# Designing a minibinder against HisH

The target is HisH, a subunit of imidazole glycerol phosphate synthase from Pseudoalteromonas: MIAIINTGCANINSVRFAFERLGEQVEVITDPNKLKEFERAVLPGVGHASVAMQRLIDNDWQAAISSFDKPLLGICLGMQLMCDKTEEGSVETLSIIPGQLKALESNQLTLPHMGWNSLNIKTNHPIFEGINESDQVYYVHSFAHVPNKYTVATSDYGTEFSAIIAKDNFIGMQFHPEKSADVGERLLKNFLAL

The starting design is a minibinder of 91 residues: GEISKEELDKIMKEMAEKFKEKLKEEGKDVSEITVDLEENTFYVPEKYATEFAFFIFEQTDNLEDYNIELLKAFEKIKAQYGKDGYFVAKV

Backbone model:
């Protein structure tokens, strides 16, 4: 059974349906005390980091998320919230996976970064089972994690940024696997196999 | 499945009108938001670019069957800053 952490964001339905299509039982939860009862968790999110982080604090999610010892996937804003801080609103975040979110350098490219882009695989992490170099995933974001030793895949949009980060049981995906067609479906299956 | 041109035109018009309604409810000027159906392109003032991108994303989060077809229609979307301060989203 998979818990989806309800942060009040817009992508919960797409994430729920993506796992249900894979045959999983999914529960959207609002009580942090229930989180430990689940075999896997997802922290989704779209929108402003300051609003999302305030909701996590107000609803007592910090300790429950940080202490979760089974696979947890952060998607888009959810990945960003697991990092140390973001330039979006100058917000301190959960500090689960080291790193900082910086505004993308446009270099005459449009912001937000909206569309399909290739993965550049950097490690042999199990998340990549059946994933090919330069497979494409769907992005919509203006801020990104600066690559560091926890980065397992990158993409390039005027500058290199972290597509996927991982530390222990925590995995972050800057793109939206729930909207990334067959490649996204494979990545979610691989997450379920961890 | 590829979406037909007729269906794409209908969806693009609907999205532009819904986005304008949202901005109007917030007291914002919508006069410079336009759709070029011949070029499958949205023109949105740069100051609304982020809000527009998330609006499109939210619309594809709908439970209706065409959500996946809509995302496929946007798979070639290439947003770029147009001259004169526009976010230009081509489908």

The site on HisH combines helix residues (Ser14, Phe17, Arg21), strand residues (Met114 to Trp116, Tyr138, Val140) and loops that include Asn11, Val46, Gln108 to Pro112, His176 and Lys179. The starting binder meets it with its second and third helices, a loop, and its third and fourth strands.

All structures and outcomes here are computed, with effects judged by comparing predicted interfaces and nothing measured. Each candidate is made from the best design so far, called the parent, and is compared with it. All mutations are in the binder.

## The second helix and the fourth strand

What happens when D61L replaces an acid with a hydrophobic side chain? In the starting design, Asp61 on the second helix rests against target Asn11 and hydrogen bonds to Ser14, including its backbone.

The candidate ranks lower and is set aside. It cannot be placed reliably on HisH, so its contacts are unknown. A leucine side chain cannot form hydrogen bonds, which probably makes it a poor match for this polar spot.

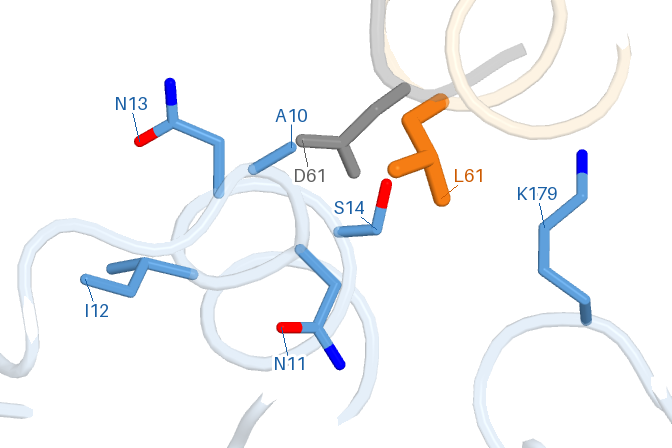
D61L near target Asn11, Ser14 and Lys179, with the old side chain in gray, the new one in orange and target residues in blue. The close-ups each come from a single predicted structure, whose polar contacts are dashed; the description keeps to bonds found in a majority of the models.

How does the binder respond to I56M, L71F and F87L together? Ile56 on the second helix lies against target Met114, while Leu71 on the third helix has no consistent partner on HisH. Phe87, on the fourth strand, covers target Thr110, Leu111 and Pro112.

Predicted binding is weaker, so the starting design remains the parent. Again, no dependable binding position emerges. All three residues stay hydrophobic, suggesting that shape matters somewhere among them, but their effects cannot be separated.

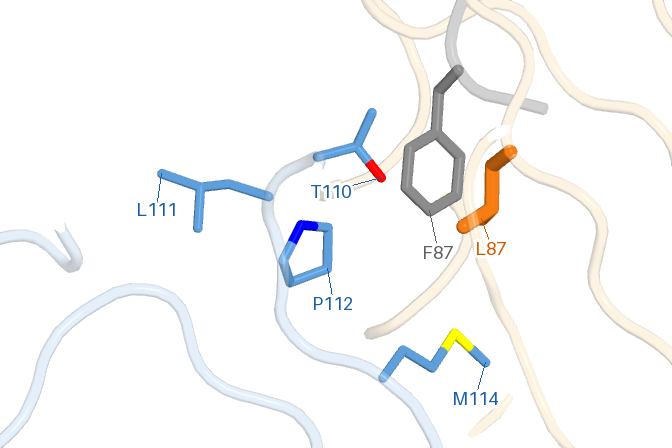
F87L beside target Thr110, Leu111, Pro112 and Met114.

## The third helix and third strand

What do E75L and Q80H do as a pair? Glu75 on the third helix lies against target Trp116, and Gln80 on the third strand hydrogen bonds through its backbone to target Thr110.

The result is a large predicted gain, and this candidate becomes the parent. Leu75 packs against target Trp116 and Tyr138 and makes a backbone hydrogen bond to Trp116, whereas His80 only grazes Thr110. On the second helix, Phe54 reaches target Val140 and Phe57 reaches Tyr138, while Ile56 leaves Met114. Asp61 trades its contacts with target Asn11 and the Ser14 backbone for a salt bridge to Lys179. Leucine plausibly suits the aromatic patch better than a charged glutamate, although neither mutation is tested alone.

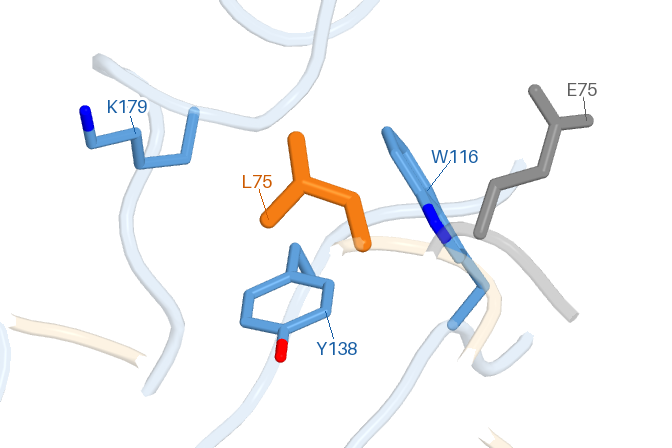
E75L with target Trp116, Tyr138 and Lys179.

## The middle of the second helix

What follows from exchanging a ring for a branched chain with F57L? In this parent, Phe57 sits among target Val46, Tyr138, Val140, His176 and Lys179.

This candidate ranks far lower and is dropped. Leu57 keeps Val140, His176 and Lys179 but misses Val46 and Tyr138. Elsewhere, binder Glu64 loses a salt bridge to target Arg21 and Tyr81 loses a hydrogen bond to the Leu111 backbone, while Ile56 and Phe87 gain packing. Such scattered changes suggest that this particular design shifts on the target, so the loss may say little about the ring itself.

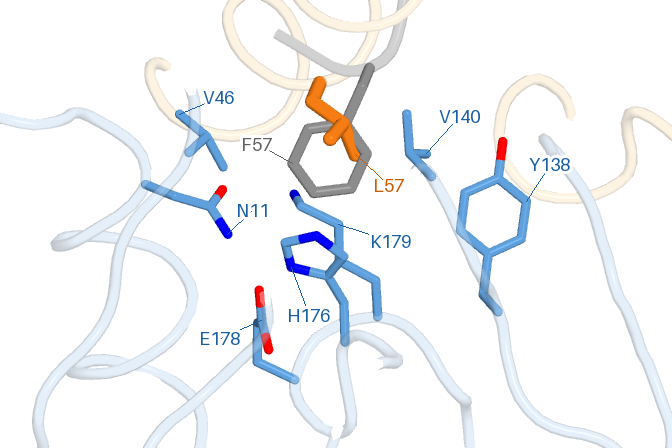
F57L among target Val46, Tyr138, Val140, His176 and Lys179.

## Around target Thr110 to Met114

How does the loop before the third strand take to A79P? Binder Ala79 makes only glancing contact with target Thr110 and Met114.

The modelled interaction gets stronger, and Pro79 is carried forward. The proline packs against Met114, which regains binder Ile56 as a neighbour while losing Ile77 and Phe87. Proline offers more nonpolar surface than alanine and restricts the backbone, so it may both cover the methionine and steady the loop.

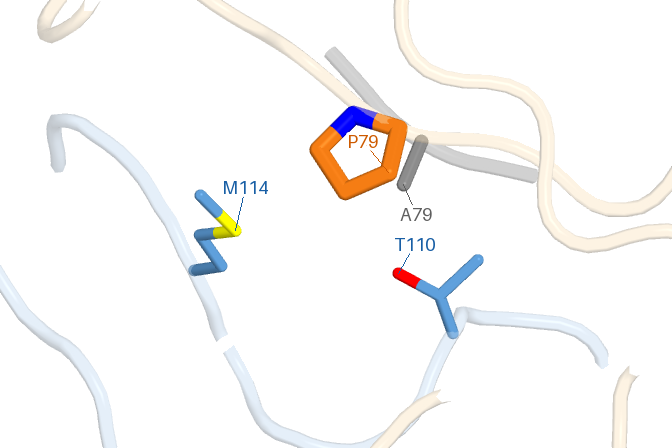
A79P next to target Thr110 and Met114.

What is the effect of removing a methyl group with A53G? Ala53, on the second helix, rests on target Pro112.

The candidate is expected to be a much weaker binder, and the parent stays. Gly53 merely brushes target Pro112, Met114 and Val140. Binder Phe57 picks up Val46, and Asp61 swaps its Lys179 salt bridge for Asn11 and the Ser14 backbone. Glycine probably leaves a gap at a close contact, and its flexibility may also loosen the helix.

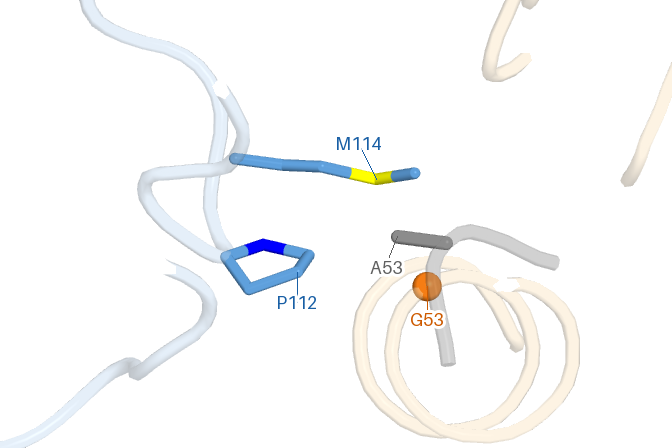
A53G facing target Pro112 and Met114.

## The polar contacts at either end

What happens when E64A and Y81P are combined? Glu64 on the second helix forms salt bridges with target Arg21 and Lys179. Tyr81 on the third strand packs against target Thr110 and hydrogen bonds to the backbone of Leu111.

A large predicted loss rules this pair out, and the binder's position becomes uncertain. Alanine cannot make salt bridges, while proline lacks tyrosine's hydroxyl and tends to disrupt strands. Either mutation could be responsible.

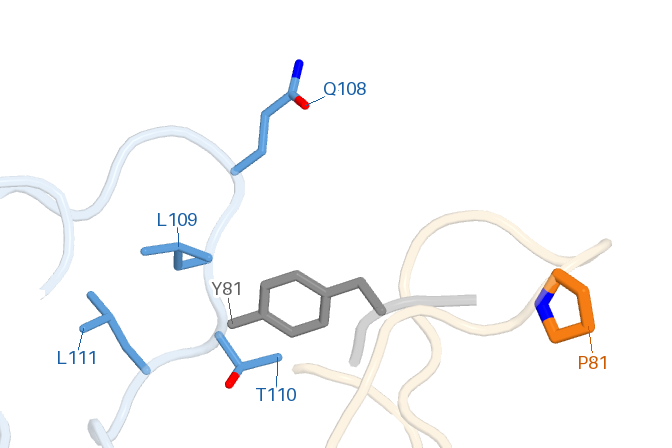
Y81P near target Gln108 to Leu111, with the variant laid onto the parent's pose.

## Position 57 and residues away from the site

How do E32K, F57L and I68E fare on the parent carrying Pro79? Neither Glu32, in a loop, nor Ile68, on the third helix, keeps up a contact with HisH. Phe57 now touches target Tyr138, Val140, His176 and Lys179.

This combination ranks higher, and all three mutations pass into the new parent. Leu57 keeps the same neighbours, this time including Tyr138, while Lys32 and Glu68 have no steady target contact. Binder Phe54 gains target Val46, Ile77 returns to Met114, and Phe87 gains Pro112. The distant mutations might act through the binder's fold or surface charge, but the contacts do not show how.

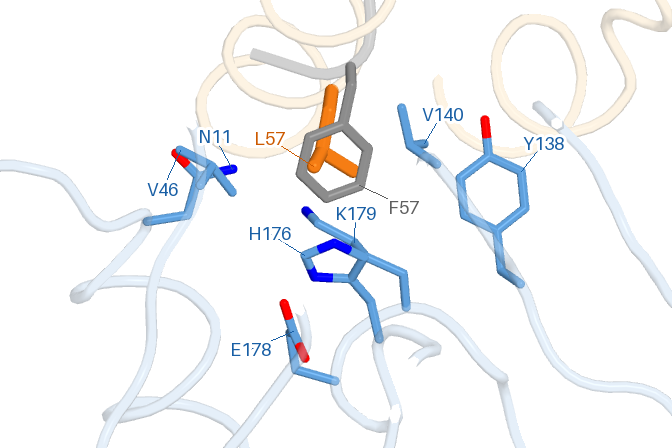
F57L surrounded by target Val46, Tyr138, Val140, His176 and Lys179.

What does reversing just one of these, with L57F, reveal? Leu57 is nestled against target Tyr138, Val140, His176 and Lys179.

Predicted binding is essentially unchanged, so the parent keeps its leucine. Phe57 touches the same residues and adds Val46. Either side chain appears to serve here, which points to E32K, I68E or both as the source of the preceding gain. The contrast with F57L on the earlier parent shows how much an effect can depend on the rest of the sequence.

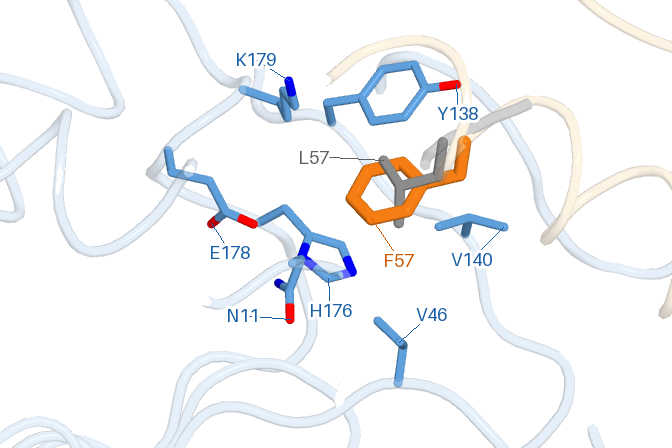
L57F with target Val46, Tyr138, Val140, His176 and Lys179.

## The second helix and the loop and strand by Thr110

What comes of introducing polar side chains with F54Q and P79R? Binder Phe54 covers target Val46 and Val140. Pro79 lies on target Met114 and now also makes a backbone hydrogen bond to Thr110.

The modelled interaction gets much weaker, and neither mutation is kept. Gln54 only skims target Val46 and Gly47, and Arg79 rests on Thr110 instead of Met114. Binder Ala53 loses Pro112, Leu57 loses Tyr138, and Asp61 leaves Lys179 for Asn11, Asn13 and the Ser14 backbone. Both mutations uncover hydrophobic target surface, a likely cost that cannot be divided between them.

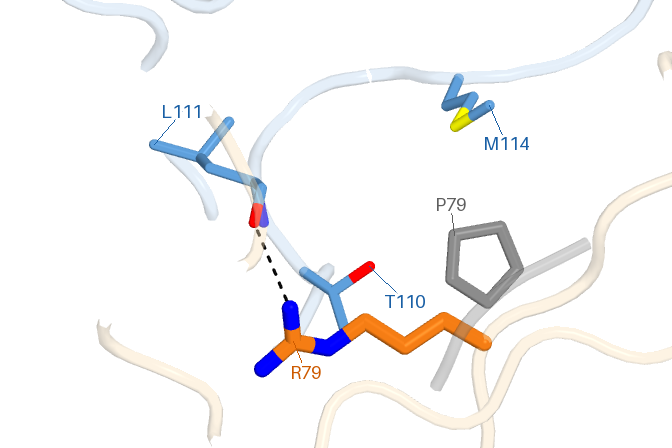
P79R beside target Thr110, Leu111 and Met114.

How do L37D and H80N affect the design? Leu37, in a binder loop, has no lasting contact with HisH, and His80 makes only light contact with target Thr110.

The candidate ranks well below the parent, which is retained. Asp37 and Asn80 are just as peripheral as the residues they replace, and binder Pro79 even gains packing on Thr110. The contacts do not explain the result. One possibility is that a charge at position 37 disturbs the binder's own packing.

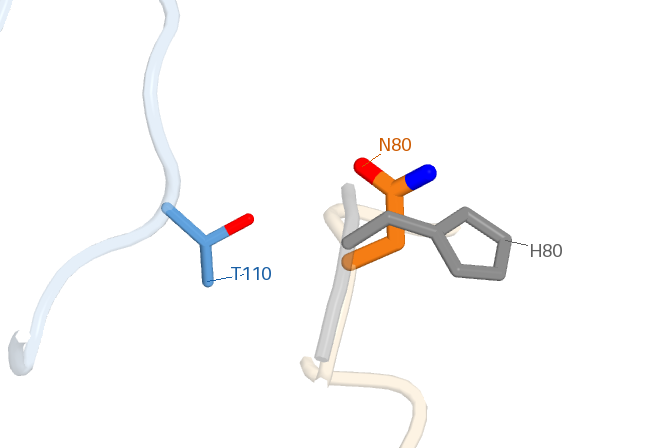
H80N next to target Thr110.

What do D61Q and F87L change together? Binder Asp61 hydrogen bonds to target Ser14 and pairs with Lys179, while Phe87 lies over target Thr110 and Pro112.

Here there is a predicted loss, so the parent stands. Gln61 touches target Asn13 and hydrogen bonds to the backbones of Ala10, Asn13 and Ser14, but cannot form the salt bridge. Leu87 keeps Thr110 without reaching Pro112, and binder Leu57 loses Tyr138. The new hydrogen bonds apparently do not offset the missing charge, the reduced packing, or both.

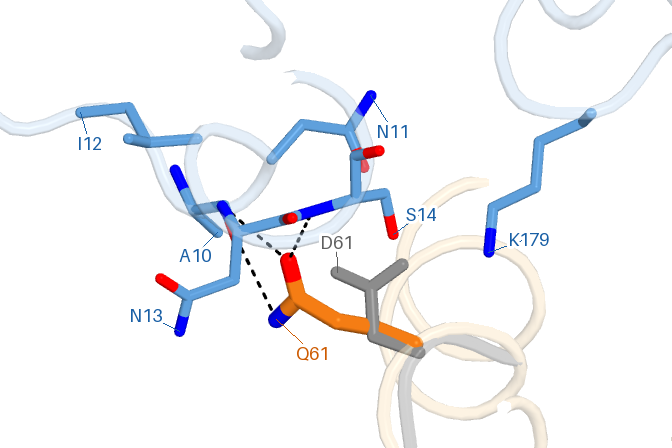
D61Q near target Ala10, Asn13, Ser14 and Lys179.

## Beside target Trp116 and Tyr138

What difference does the isomer swap L75I make? Binder Leu75 packs against target Tyr138 and hydrogen bonds through its backbone to Trp116.

Predicted binding is far weaker, and leucine stays. Ile75 touches target Trp116, Tyr138 and Lys179, but the backbone hydrogen bond disappears and binder Leu57 loses Tyr138. Isoleucine branches closer to the backbone, which may prevent the same close approach. Hydrophobicity alone does not seem sufficient here.

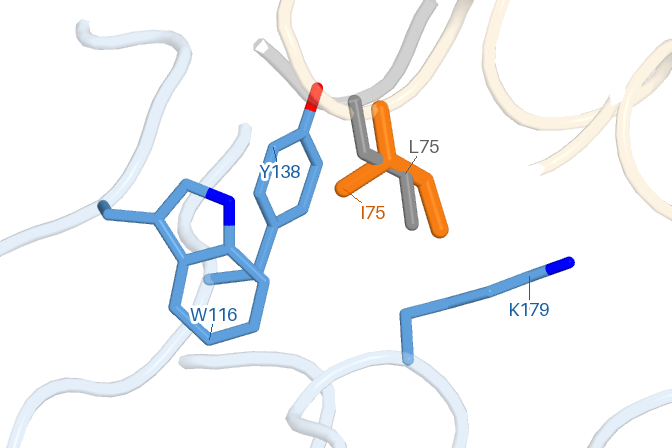
L75I against target Trp116, Tyr138 and Lys179.

## Target Lys179 and the Thr110 loop

How does the interface respond to T60Q, Y81T and F87M? Thr60 on the second helix hydrogen bonds to target Lys179. Tyr81 and Phe87 both rest on target Thr110, with the tyrosine also bonding to the Leu111 backbone and the phenylalanine touching Pro112.

This candidate is expected to be a far weaker binder and goes no further. Gln60 touches Lys179 without the hydrogen bond, Thr81 makes only a backbone hydrogen bond to Thr110, and Met87 has no consistent target partner. Binder Thr50 gains a hydrogen bond to target Ser142, but Leu57 loses Tyr138 and Glu64 loses its salt bridges. Both ends of the interface seem to loosen, though no single mutation can be blamed.

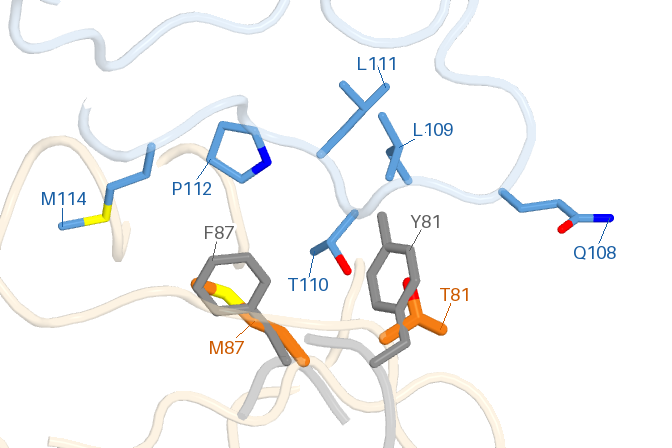
Y81T and F87M along target Gln108 to Pro112 and Met114.

## The helices facing target Tyr138 and Pro112

What happens when F74K puts a charge on the third helix? Binder Phe74 makes only marginal contact with target Tyr138.

The predicted loss is large, and the parent is kept. No reliable placement is found for the candidate. Because Phe74 has so little contact with HisH, its role may be to support the binder's fold next to Leu75, a job for which lysine is poorly suited.

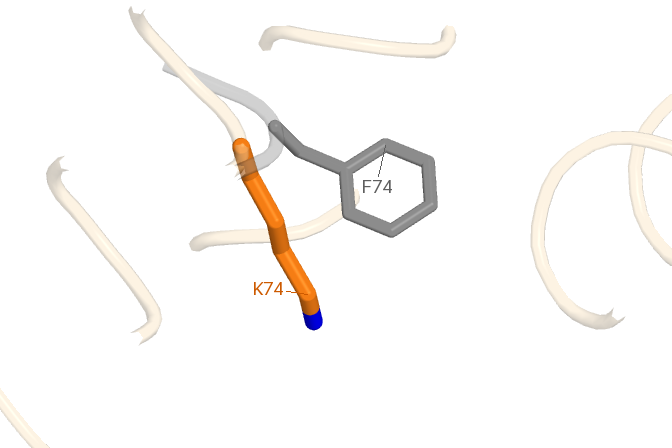
F74K, with no target residue close enough to be drawn.

What do A53S and H80F do in combination? Binder Ala53 sits on target Pro112, and His80 is at the fringe of Thr110.

The candidate ranks about level with the parent and does not replace it. Ser53 still packs on Pro112, and Phe80 only grazes Thr110. Unless the effects cancel, both mutations appear tolerated. Serine keeps the side-chain carbon that glycine lacks, which may be what position 53 needs.

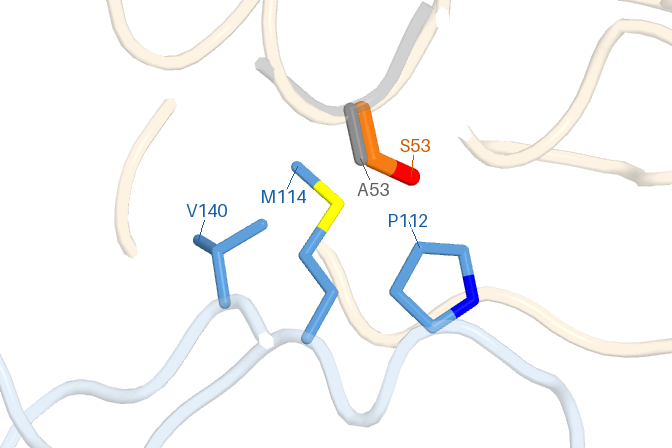
A53S near target Pro112, Met114 and Val140.

How does a larger ring fare with L57W? Binder Leu57 occupies the space bounded by target Tyr138, Val140, His176 and Lys179.

The modelled interaction gets weaker, leaving the parent in place. Trp57 keeps Tyr138, Val140 and His176 and extends to Asn11 and Val46, but loses Lys179, to which binder Thr60 adds a backbone hydrogen bond. Tryptophan may be too bulky to sit as leucine or phenylalanine does, despite reaching more of the target.

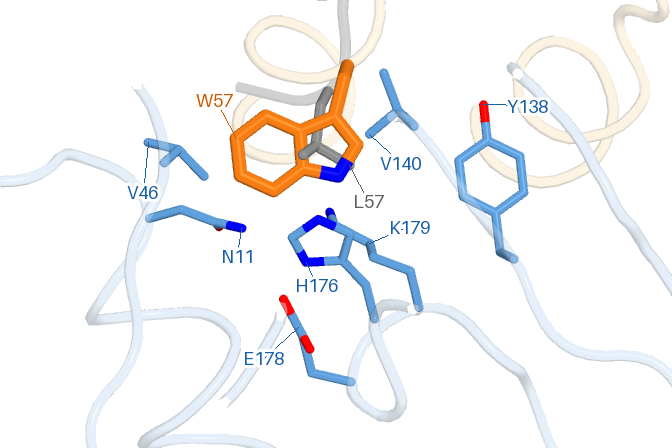
L57W among target Asn11, Val46, Tyr138, Val140, His176 and Lys179.

## What the predictions favor on HisH

The best design carries E32K, F57L, I68E, E75L, A79P and Q80H. It ranks far higher than the starting design, and its interface is predicted with confidence.

Its sequence is: GEISKEELDKIMKEMAEKFKEKLKEEGKDVSKITVDLEENTFYVPEKYATEFAFFILEQTDNLEDYNEELLKAFLKIKPHYGKDGYFVAKV

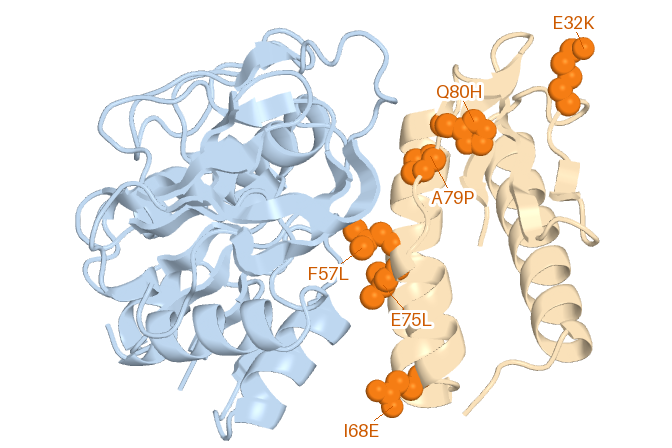
The final complex, with the target in pale blue, the binder in pale orange and side chains that differ from the start as orange spheres.

The predictions favor a closely fitted hydrophobic centre. Binder position 75 does best with leucine, touching target Tyr138 with its backbone bonded to Trp116. Position 57 takes leucine or phenylalanine against Tyr138, Val140 and His176 in this final sequence. Position 53 suits a small side chain, alanine or probably serine, on target Pro112. Binder Pro79 covers target Met114 alongside Ile56 and Ile77, while Phe54 covers Val46 and Val140.

At one edge, the favored design answers target Ser14, Arg21 and Lys179 with polar Thr60 and acidic Asp61 and Glu64. At the other, aromatic Tyr81 and Phe87 lie along target Thr110 to Pro112. Support for positions 54, 56, 60, 64, 81 and 87 comes from contacts and combined mutations, so their individual needs are less certain.

The modelled results argue against glycine at binder position 53, tryptophan at 57, leucine at 61, lysine at 74 and isoleucine at 75. They also suggest caution with residues that hardly meet HisH, such as Leu37 and Phe74, which may hold the binder in the shape that fits the site.